The target is a thioredoxin-like fold domain-containing protein.

Target sequence: MTKQNIKVLGSGCATCETLYNKVLAVAKEIEPTTEVEYSTDISKIVELGAMSSPVFAINDKIITAGRIPDDEEIKTAILENSKI

Starting minibinder sequence: SPPEAARRRRIRRILRRIARKMMRRQGRPPGEADEDEIDRIVDEYYAMFEAQGYDEEDLRRLLRLVD

Co-folded model of the target and the binder:
């Protein structure tokens, strides 16, 4: 319904919230109007095919799972998956 | 408690089926050598299931979605 779909999925732990805040900060640095979805819904994690958490996904494609990427990794992923 | 342990076993059995389905969707059909990986996946899913507060009906609904 909007531009690229950026999601952070996890169990709601501090690590998952840390990932969300990192992704949001990097995304807004690239495009201030960017929204990042944060969800603890296991059905979304399973539907994406993720087998560990936390999950960073763009346009229903898993970017990382089970670890927190650094800022450069996040930026590259967002730029490479930025399509109108 | 024993009733909670039985519920946990039923939930984990369902999650194991989900994990195997996901491996097949990724082109990685599970073999006997993958049992340790499946156990790790089930542990991750179970932790998320507990944090979310899902009941068994939610989990069976999830099974249908991944078919």
């Amino acid at each position: 319904m909007t531009k690229q779909n950026i999601k952070v999925l996890g169990s709601g732990c501090a690590t998952c919230e840390t990932l969300y805040n990192k992704v949001l900060a990097v995304a807004k640095e690239i495009e201030p109007t960017t929204e990042v979805e944060y969800s603890t819904d296991i059905s979304k994690i399973v539907e994406l095919g993720a087998m560990s958490s936390p999950v960073f996904a763009i346009n229903d494609k898993i970017i990382t799972a089970g670890r927190i990427p650094d800022d450069e990794e996040i930026k590259t992923a967002i730029l490479e998956n930025s399509k109108i | 408690s024993p009733p909670e342990a039985a519920r946990r076993r039923r939930i984990r059995r369902i999650l194991r089926r989900i994990a195997r389905k996901m491996m097949r969707r990724q082109g990685r059909p599970p073999g006997e050598a993958d049992e340790d990986e499946i156990d790790r996946i089930v542990d991750e899913y179970y932790a998320m299931f507990e944090a979310q507060g899902y009941d068994e009906e939610d989990l069976r609904r999830l099974l249908r979605l991944v078919d």

All structures and binding effects here are predicted rather than measured, and they could be mistaken.

Problem: What does the replacement E44K, in the binder's second helix, do to the starting design?

Solution: Predicted affinity falls. The binder's Glu44 rests against Ser52 in a target loop, and with lysine there the complex cannot be modelled reliably. A longer, positively charged side chain may suit this serine-bearing loop poorly. The starting design remains the parent, the best so far and the one the next replacements are made on.

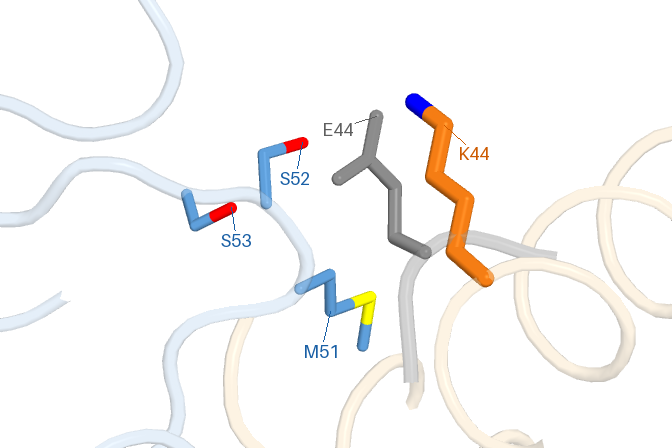
E44K is shown near target Met51, Ser52 and Ser53, with the old side chain in gray, the new one in orange and the target's residues in blue. Dashes in these pictures mark polar contacts in a single prediction; the description keeps to bonds found in a majority of the models.

Problem: How does the parent respond to I41W/Y45L, both in the second helix?

Solution: The design comes out ahead in the prediction and becomes the parent. Ile41 touches target Met51, whereas the larger Trp41 also reaches target Val46 and hydrogen-bonds to the backbone of Ala50. In the parent, Tyr45 makes that backbone bond and covers target Ile42 and Val46; Leu45 only grazes Ile42. The binder's Leu62 also loses touch with Val46. Tryptophan seems to take over part of the tyrosine's job, although neither replacement can be credited separately.

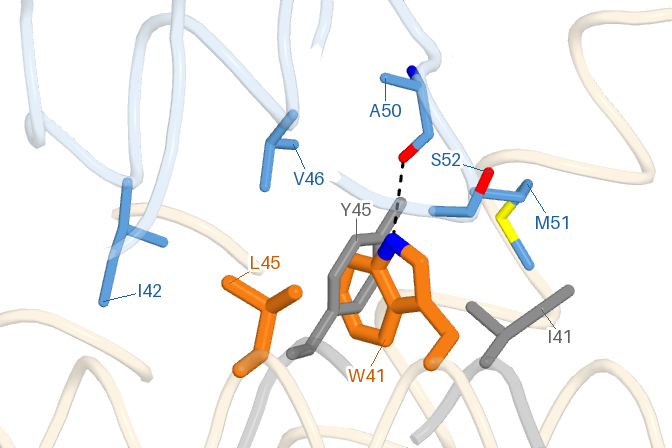
Y45L and I41W are shown with target Ile42, Val46, Ala50, Met51 and Ser52.

Problem: What follows from W41T, which puts a small polar residue at the same second-helix position?

Solution: The design is superior by the score, and Thr41 is carried forward. The tryptophan's contacts with target Val46 and Ala50 go, but threonine both nestles against target Met51 and hydrogen-bonds to its backbone. Elsewhere, the binder's Gln26 gains contact with target Gly49, and its Glu37 with Met51. A short side chain bearing both a methyl and a hydroxyl probably suits a loop that offers a greasy side chain next to exposed backbone.

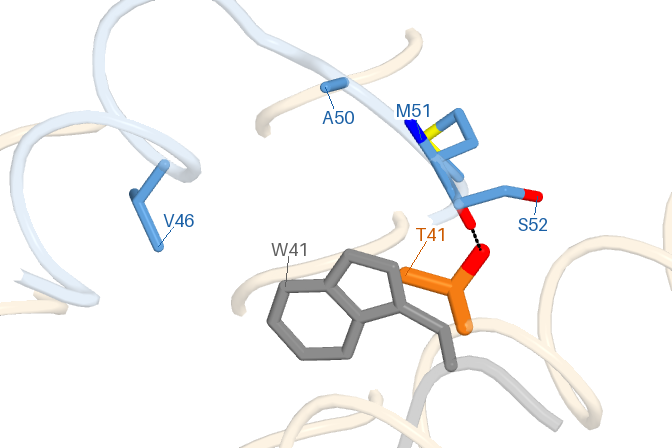
W41T is shown with target Val46, Ala50, Met51 and Ser52.

Problem: What happens with T41Q/L62Y, in the second and third helices?

Solution: Predicted affinity falls sharply, and the parent stays. Thr41 holds target Met51, while Leu62 lies against Ile42, Ser43 and Val46 on the target's helix. The new design has no dependable bound structure. Glutamine may be too long to reproduce the threonine's bond, or tyrosine too bulky for the leucine's place.

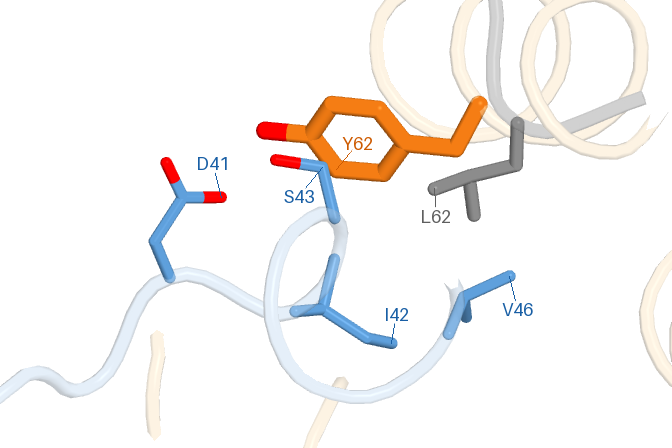
L62Y is shown with target Asp41, Ile42, Ser43 and Val46.

Problem: How does the design fare with E44Y/L45W/F49K in the second helix, joined by L65Y in the third?

Solution: The set is predicted to be strongly deleterious and is dropped. In the parent, Glu44 touches target Ser52 and hydrogen-bonds to both the side chain and backbone of Ser53. Leu45 meets target Ile42, Phe49 brushes it, and Leu65 lies on target Ser43 and Glu47. No trustworthy arrangement emerges for the variant. Three new aromatic side chains could crowd the interface, and the serine bonds may be lost, but the causes cannot be separated.

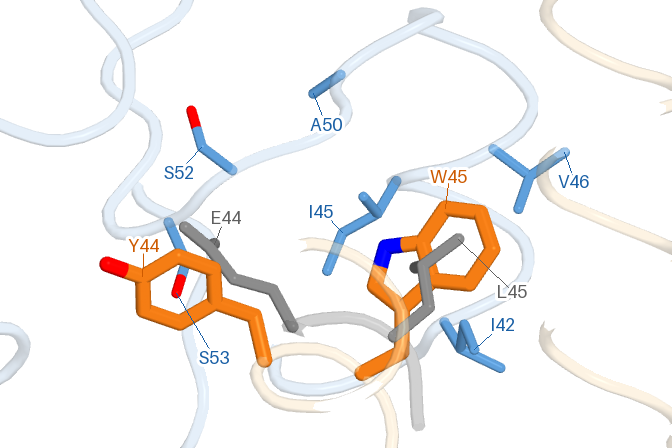
E44Y and L45W are shown with target Ile42, Ile45, Val46, Ala50, Ser52 and Ser53.

Problem: What is the effect of A19T/R28H, in the first helix and the loop after it?

Solution: The design is far inferior by the score, so neither replacement is kept. Ala19 and Arg28 each skim target Met51. Thr19 makes fuller contact with it, while His28 has no lasting partner. The binder's Met48 gains target Gly10, its Tyr54 gains a bond to the backbone of target Ile42, and its Gln52 shifts its bond from the backbone of target Thr40 to the side chain. These contacts do not explain so large a loss.

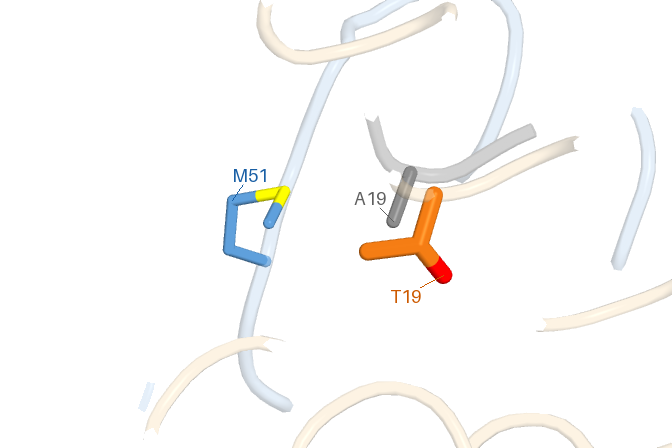
A19T is shown beside target Met51.

Problem: Consider I18R/M22H in the first helix, together with R28H in the following loop and E44Q in the second helix. How does this compare with the parent?

Solution: It comes out far behind in the prediction and is set aside. The parent's Ile18 touches target Val46, and Met22 spans target Val46, Gly49 and Met51. Arg28 is marginal, while Glu44 bonds to target Ser53. Where the variant would sit is uncertain. Putting charged or polar groups on a largely nonpolar patch is a plausible cost, though removing the charge at binder position 44 could also matter.

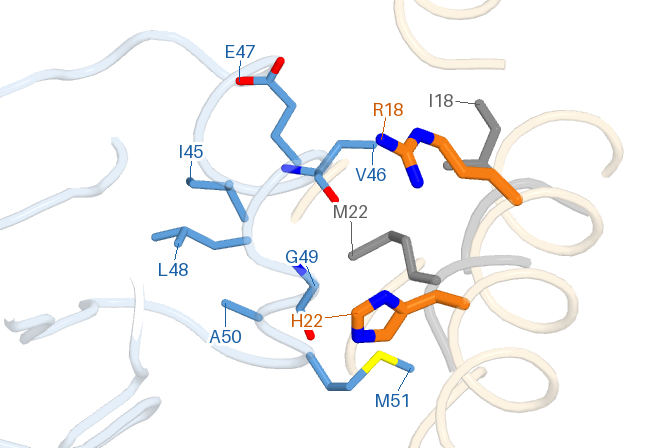
M22H and I18R are shown with the variant laid onto the earlier design's pose, near target Ile45, Val46, Glu47, Leu48, Gly49, Ala50 and Met51.

Problem: What does A19F, in the first helix, do by itself?

Solution: Predicted affinity drops steeply, and Ala19 stays. Alanine only just reaches target Met51, and with phenylalanine no reliable complex is found. An aromatic ring can pair well with methionine, but there is probably too little room here. The earlier loss with Thr19 fits that reading, although threonine came with a second replacement.

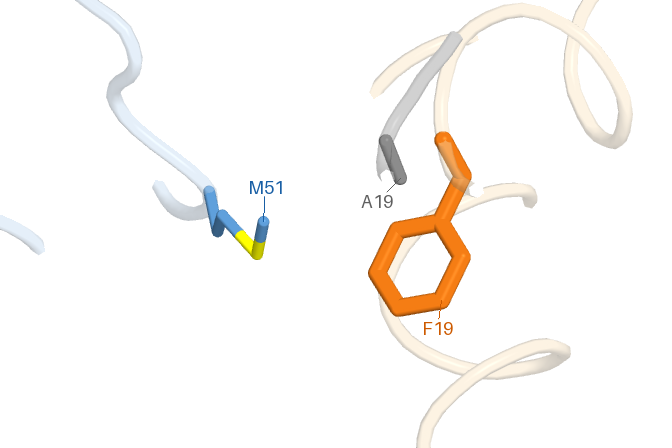
A19F is shown beside target Met51.

Problem: What comes of Q26E/T41A/Q52A/V66Y, spread over the first two helices and the binder's tail?

Solution: The combination is predicted to be highly deleterious, leaving the parent in place. Gln26, Thr41 and Gln52 hydrogen-bond to the backbones of target Leu48, Met51 and Thr40, respectively, and Val66 touches target Val46. The variant cannot be placed with confidence. Alanine side chains cannot hydrogen-bond, and glutamate cannot donate a bond as glutamine does, so lost backbone anchors are a reasonable suspect.

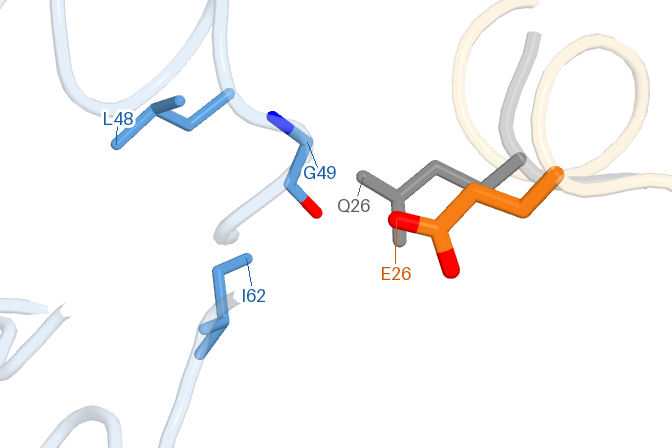
Q26E is shown with the target's Leu48, Gly49 and Ile62.

Problem: How does the parent fare with E44D/L45F in the second helix and L65R in the third?

Solution: Predicted affinity rises, and all three pass into the new parent. The shorter Asp44 gives up target Ser52 and the bond to the Ser53 side chain, but sits against Ser53 and keeps the bond to its backbone. Where Leu45 meets target Ile42, Phe45 reaches target Ile45 and Val46. Arg65 touches target Ser43 and Glu47 more lightly than leucine does.

The binder's Met48 also gains target Gly10 and Thr40, and its Ala51 gains target Ser11. Meanwhile, binder Gln26 and Glu37 loosen from target Gly49 and Met51, and binder Gln52 loses its bond to the Thr40 backbone. Better coverage of the hydrophobic helix may outweigh these losses, but this design isolates no single cause.

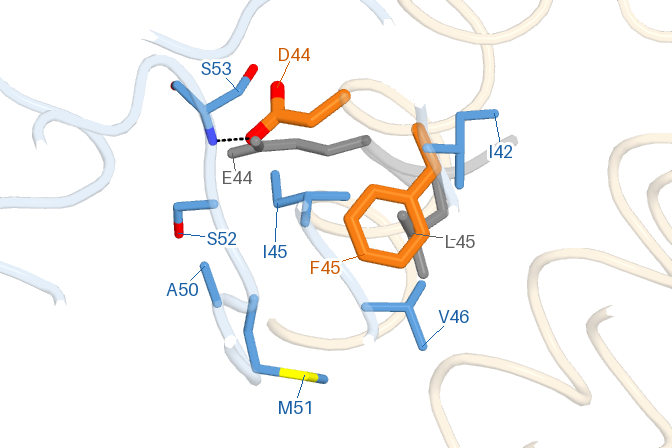
L45F and E44D are shown with target Ile42, Ile45, Val46, Ala50, Met51, Ser52 and Ser53.

Problem: What is the result of F45G/M48A/A51L, all along the second helix?

Solution: The design is much inferior by the score and is discarded. Phe45 covers target Ile45 and Val46, Met48 stretches across target Gly10, Ser11, Thr40, Ile42 and Ile45, and Ala51 fits against target Ser11 and Thr40. The variant yields no credible bound structure. Shrinking the two large side chains likely hollows out the interface, while glycine may weaken the helix and leucine may crowd the target's loops.

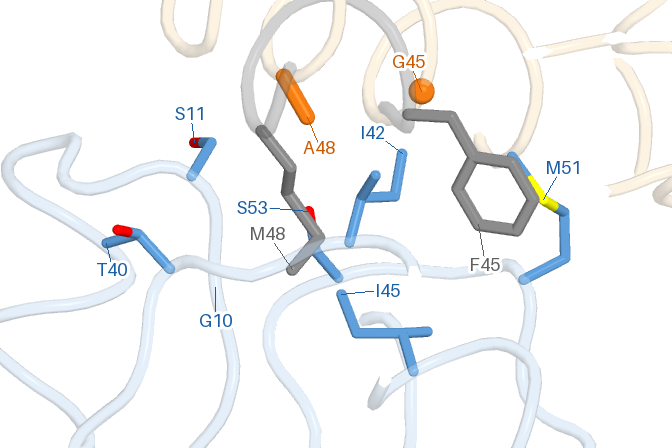
M48A and F45G are shown with target Gly10, Ser11, Thr40, Ile42, Ile45, Met51 and Ser53.

Problem: What if each helix takes one replacement, as in A19K/Q52R/L62F?

Solution: The design lands well behind in the prediction, and the parent is unchanged. Ala19 lies at the edge of target Met51. Gln52 touches target Thr40 and Asp41, bonding to Asp41 and the Ile42 backbone, and Leu62 rests on target Ser43 and Val46. Arginine might be expected to pair with Asp41, but the variant's placement is too uncertain to tell. All three side chains grow, so crowding is possible.

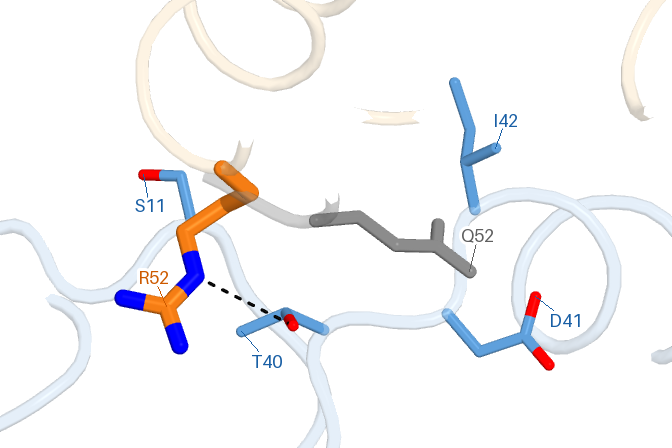
Q52R is shown with target Ser11, Thr40, Asp41 and Ile42.

Problem: How does T41R/D44S/F49W in the second helix, with L62S in the third, affect the parent?

Solution: Predicted affinity falls a long way, and none is kept. Thr41 and Asp44 grip the target backbone at Met51 and Ser53, Leu62 covers target Ser43 and Val46, and Phe49 has no consistent partner. The altered complex cannot be modelled with any assurance. Disturbing both loop anchors while removing a hydrophobic contact could account for the loss.

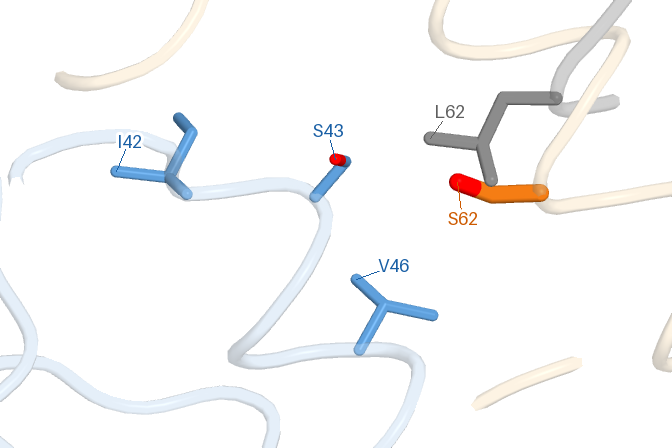
L62S is shown with target Ile42, Ser43 and Val46.

Problem: What does E37P do, early in the second helix?

Solution: It is predicted to be deleterious, so Glu37 is retained. Glutamate makes glancing contact with target Met51, and proline makes no persistent contact with the target. So small a difference explains little. Proline's rigid ring and missing backbone NH may instead disturb the helix that carries the binder's Thr41 and Asp44.

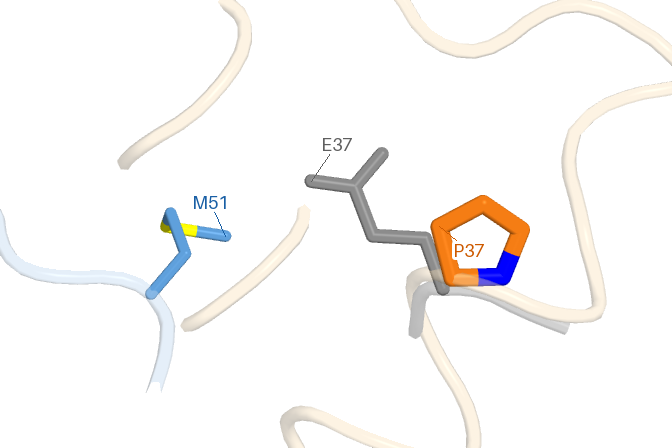
E37P is shown near target Met51.

Problem: What happens with E4A/F49V/Y54N/D58E, which alters all three helices and the loop between the second and third?

Solution: The set is predicted to be beneficial and becomes the parent. Binder positions 4 and 58 make no regular target contact before or after. Val49 brushes target Ile42, where Phe49 has no stable contact. Asn54 also brushes Ile42, giving up the hydrogen bond from Tyr54 to target Asp41. The binder's Gln52 trades its bond to the Ile42 backbone for one to target Thr40. These modest shifts give no clear reason for the gain.

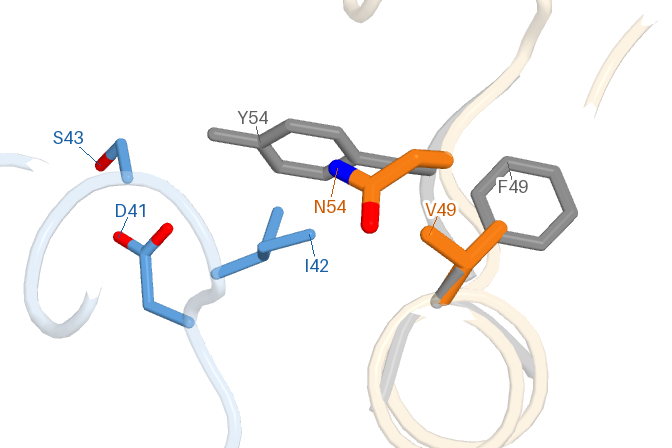
Y54N and F49V are shown with target Asp41, Ile42 and Ser43.

Problem: What does F45L, in the second helix, do to this parent?

Solution: The design is inferior by the score, and Phe45 stays. The ring now spans target Ile42, Ile45 and Val46, whereas leucine reaches only Ile42. The binder's Ala51 and Gln52 also lose their snug fit against target Thr40. This lone replacement suggests that phenylalanine fills the hydrophobic patch better and helps seat the helix. Leucine's earlier success over tyrosine came alongside Trp41, which covered Val46.

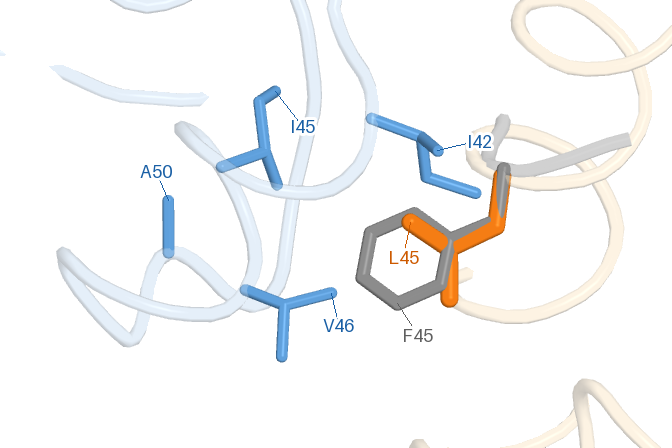
F45L is shown with target Ile42, Ile45, Val46 and Ala50.

The best design overall carries E4A/I41T/E44D/Y45F/F49V/Y54N/D58E/L65R. It comes out far ahead of the start in the prediction, with a confidently modelled interface.

Final sequence: SPPAAARRRRIRRILRRIARKMMRRQGRPPGEADEDEIDRTVDDFYAMVEAQGNDEEELRRLLRRVD

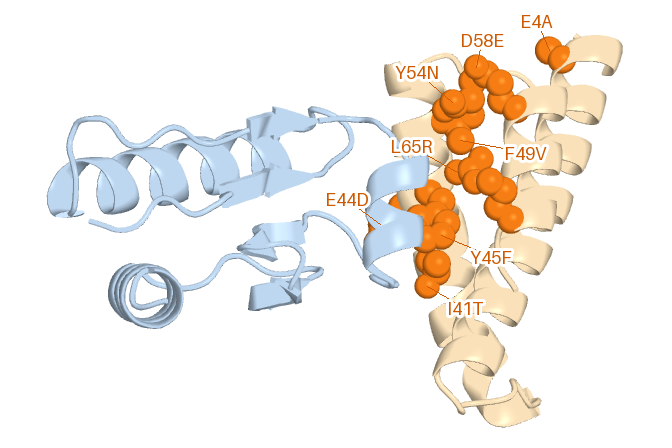
The whole final complex is shown with the target in pale blue, the binder in pale orange and the side chains that differ from the start as orange spheres.

The predictions favor a binder that covers the target's Ile42, Ile45, Val46 and Met51 with well-fitted nonpolar side chains. Binder Phe45 and Met48 form the centre, with Ile18, Met22, Met23 and Leu62 around them. Polar side chains fasten the edges: binder Gln26, Thr41 and Asp44 bond to the target backbone at Gly49, Met51 and Ser53, and binder Gln52 bonds to target Thr40, beside the small Ala51. Single replacements give the firmest support, favoring threonine over tryptophan at binder position 41 and phenylalanine over leucine at 45. They also argue against a bulky ring at 19, proline at 37 and lysine at 44. With less certainty, since the replacements came in groups, the predictions discourage shrinking the nonpolar centre, putting polar groups at 18 and 22, replacing Leu62, or removing the hydrogen bonds to the target's loops.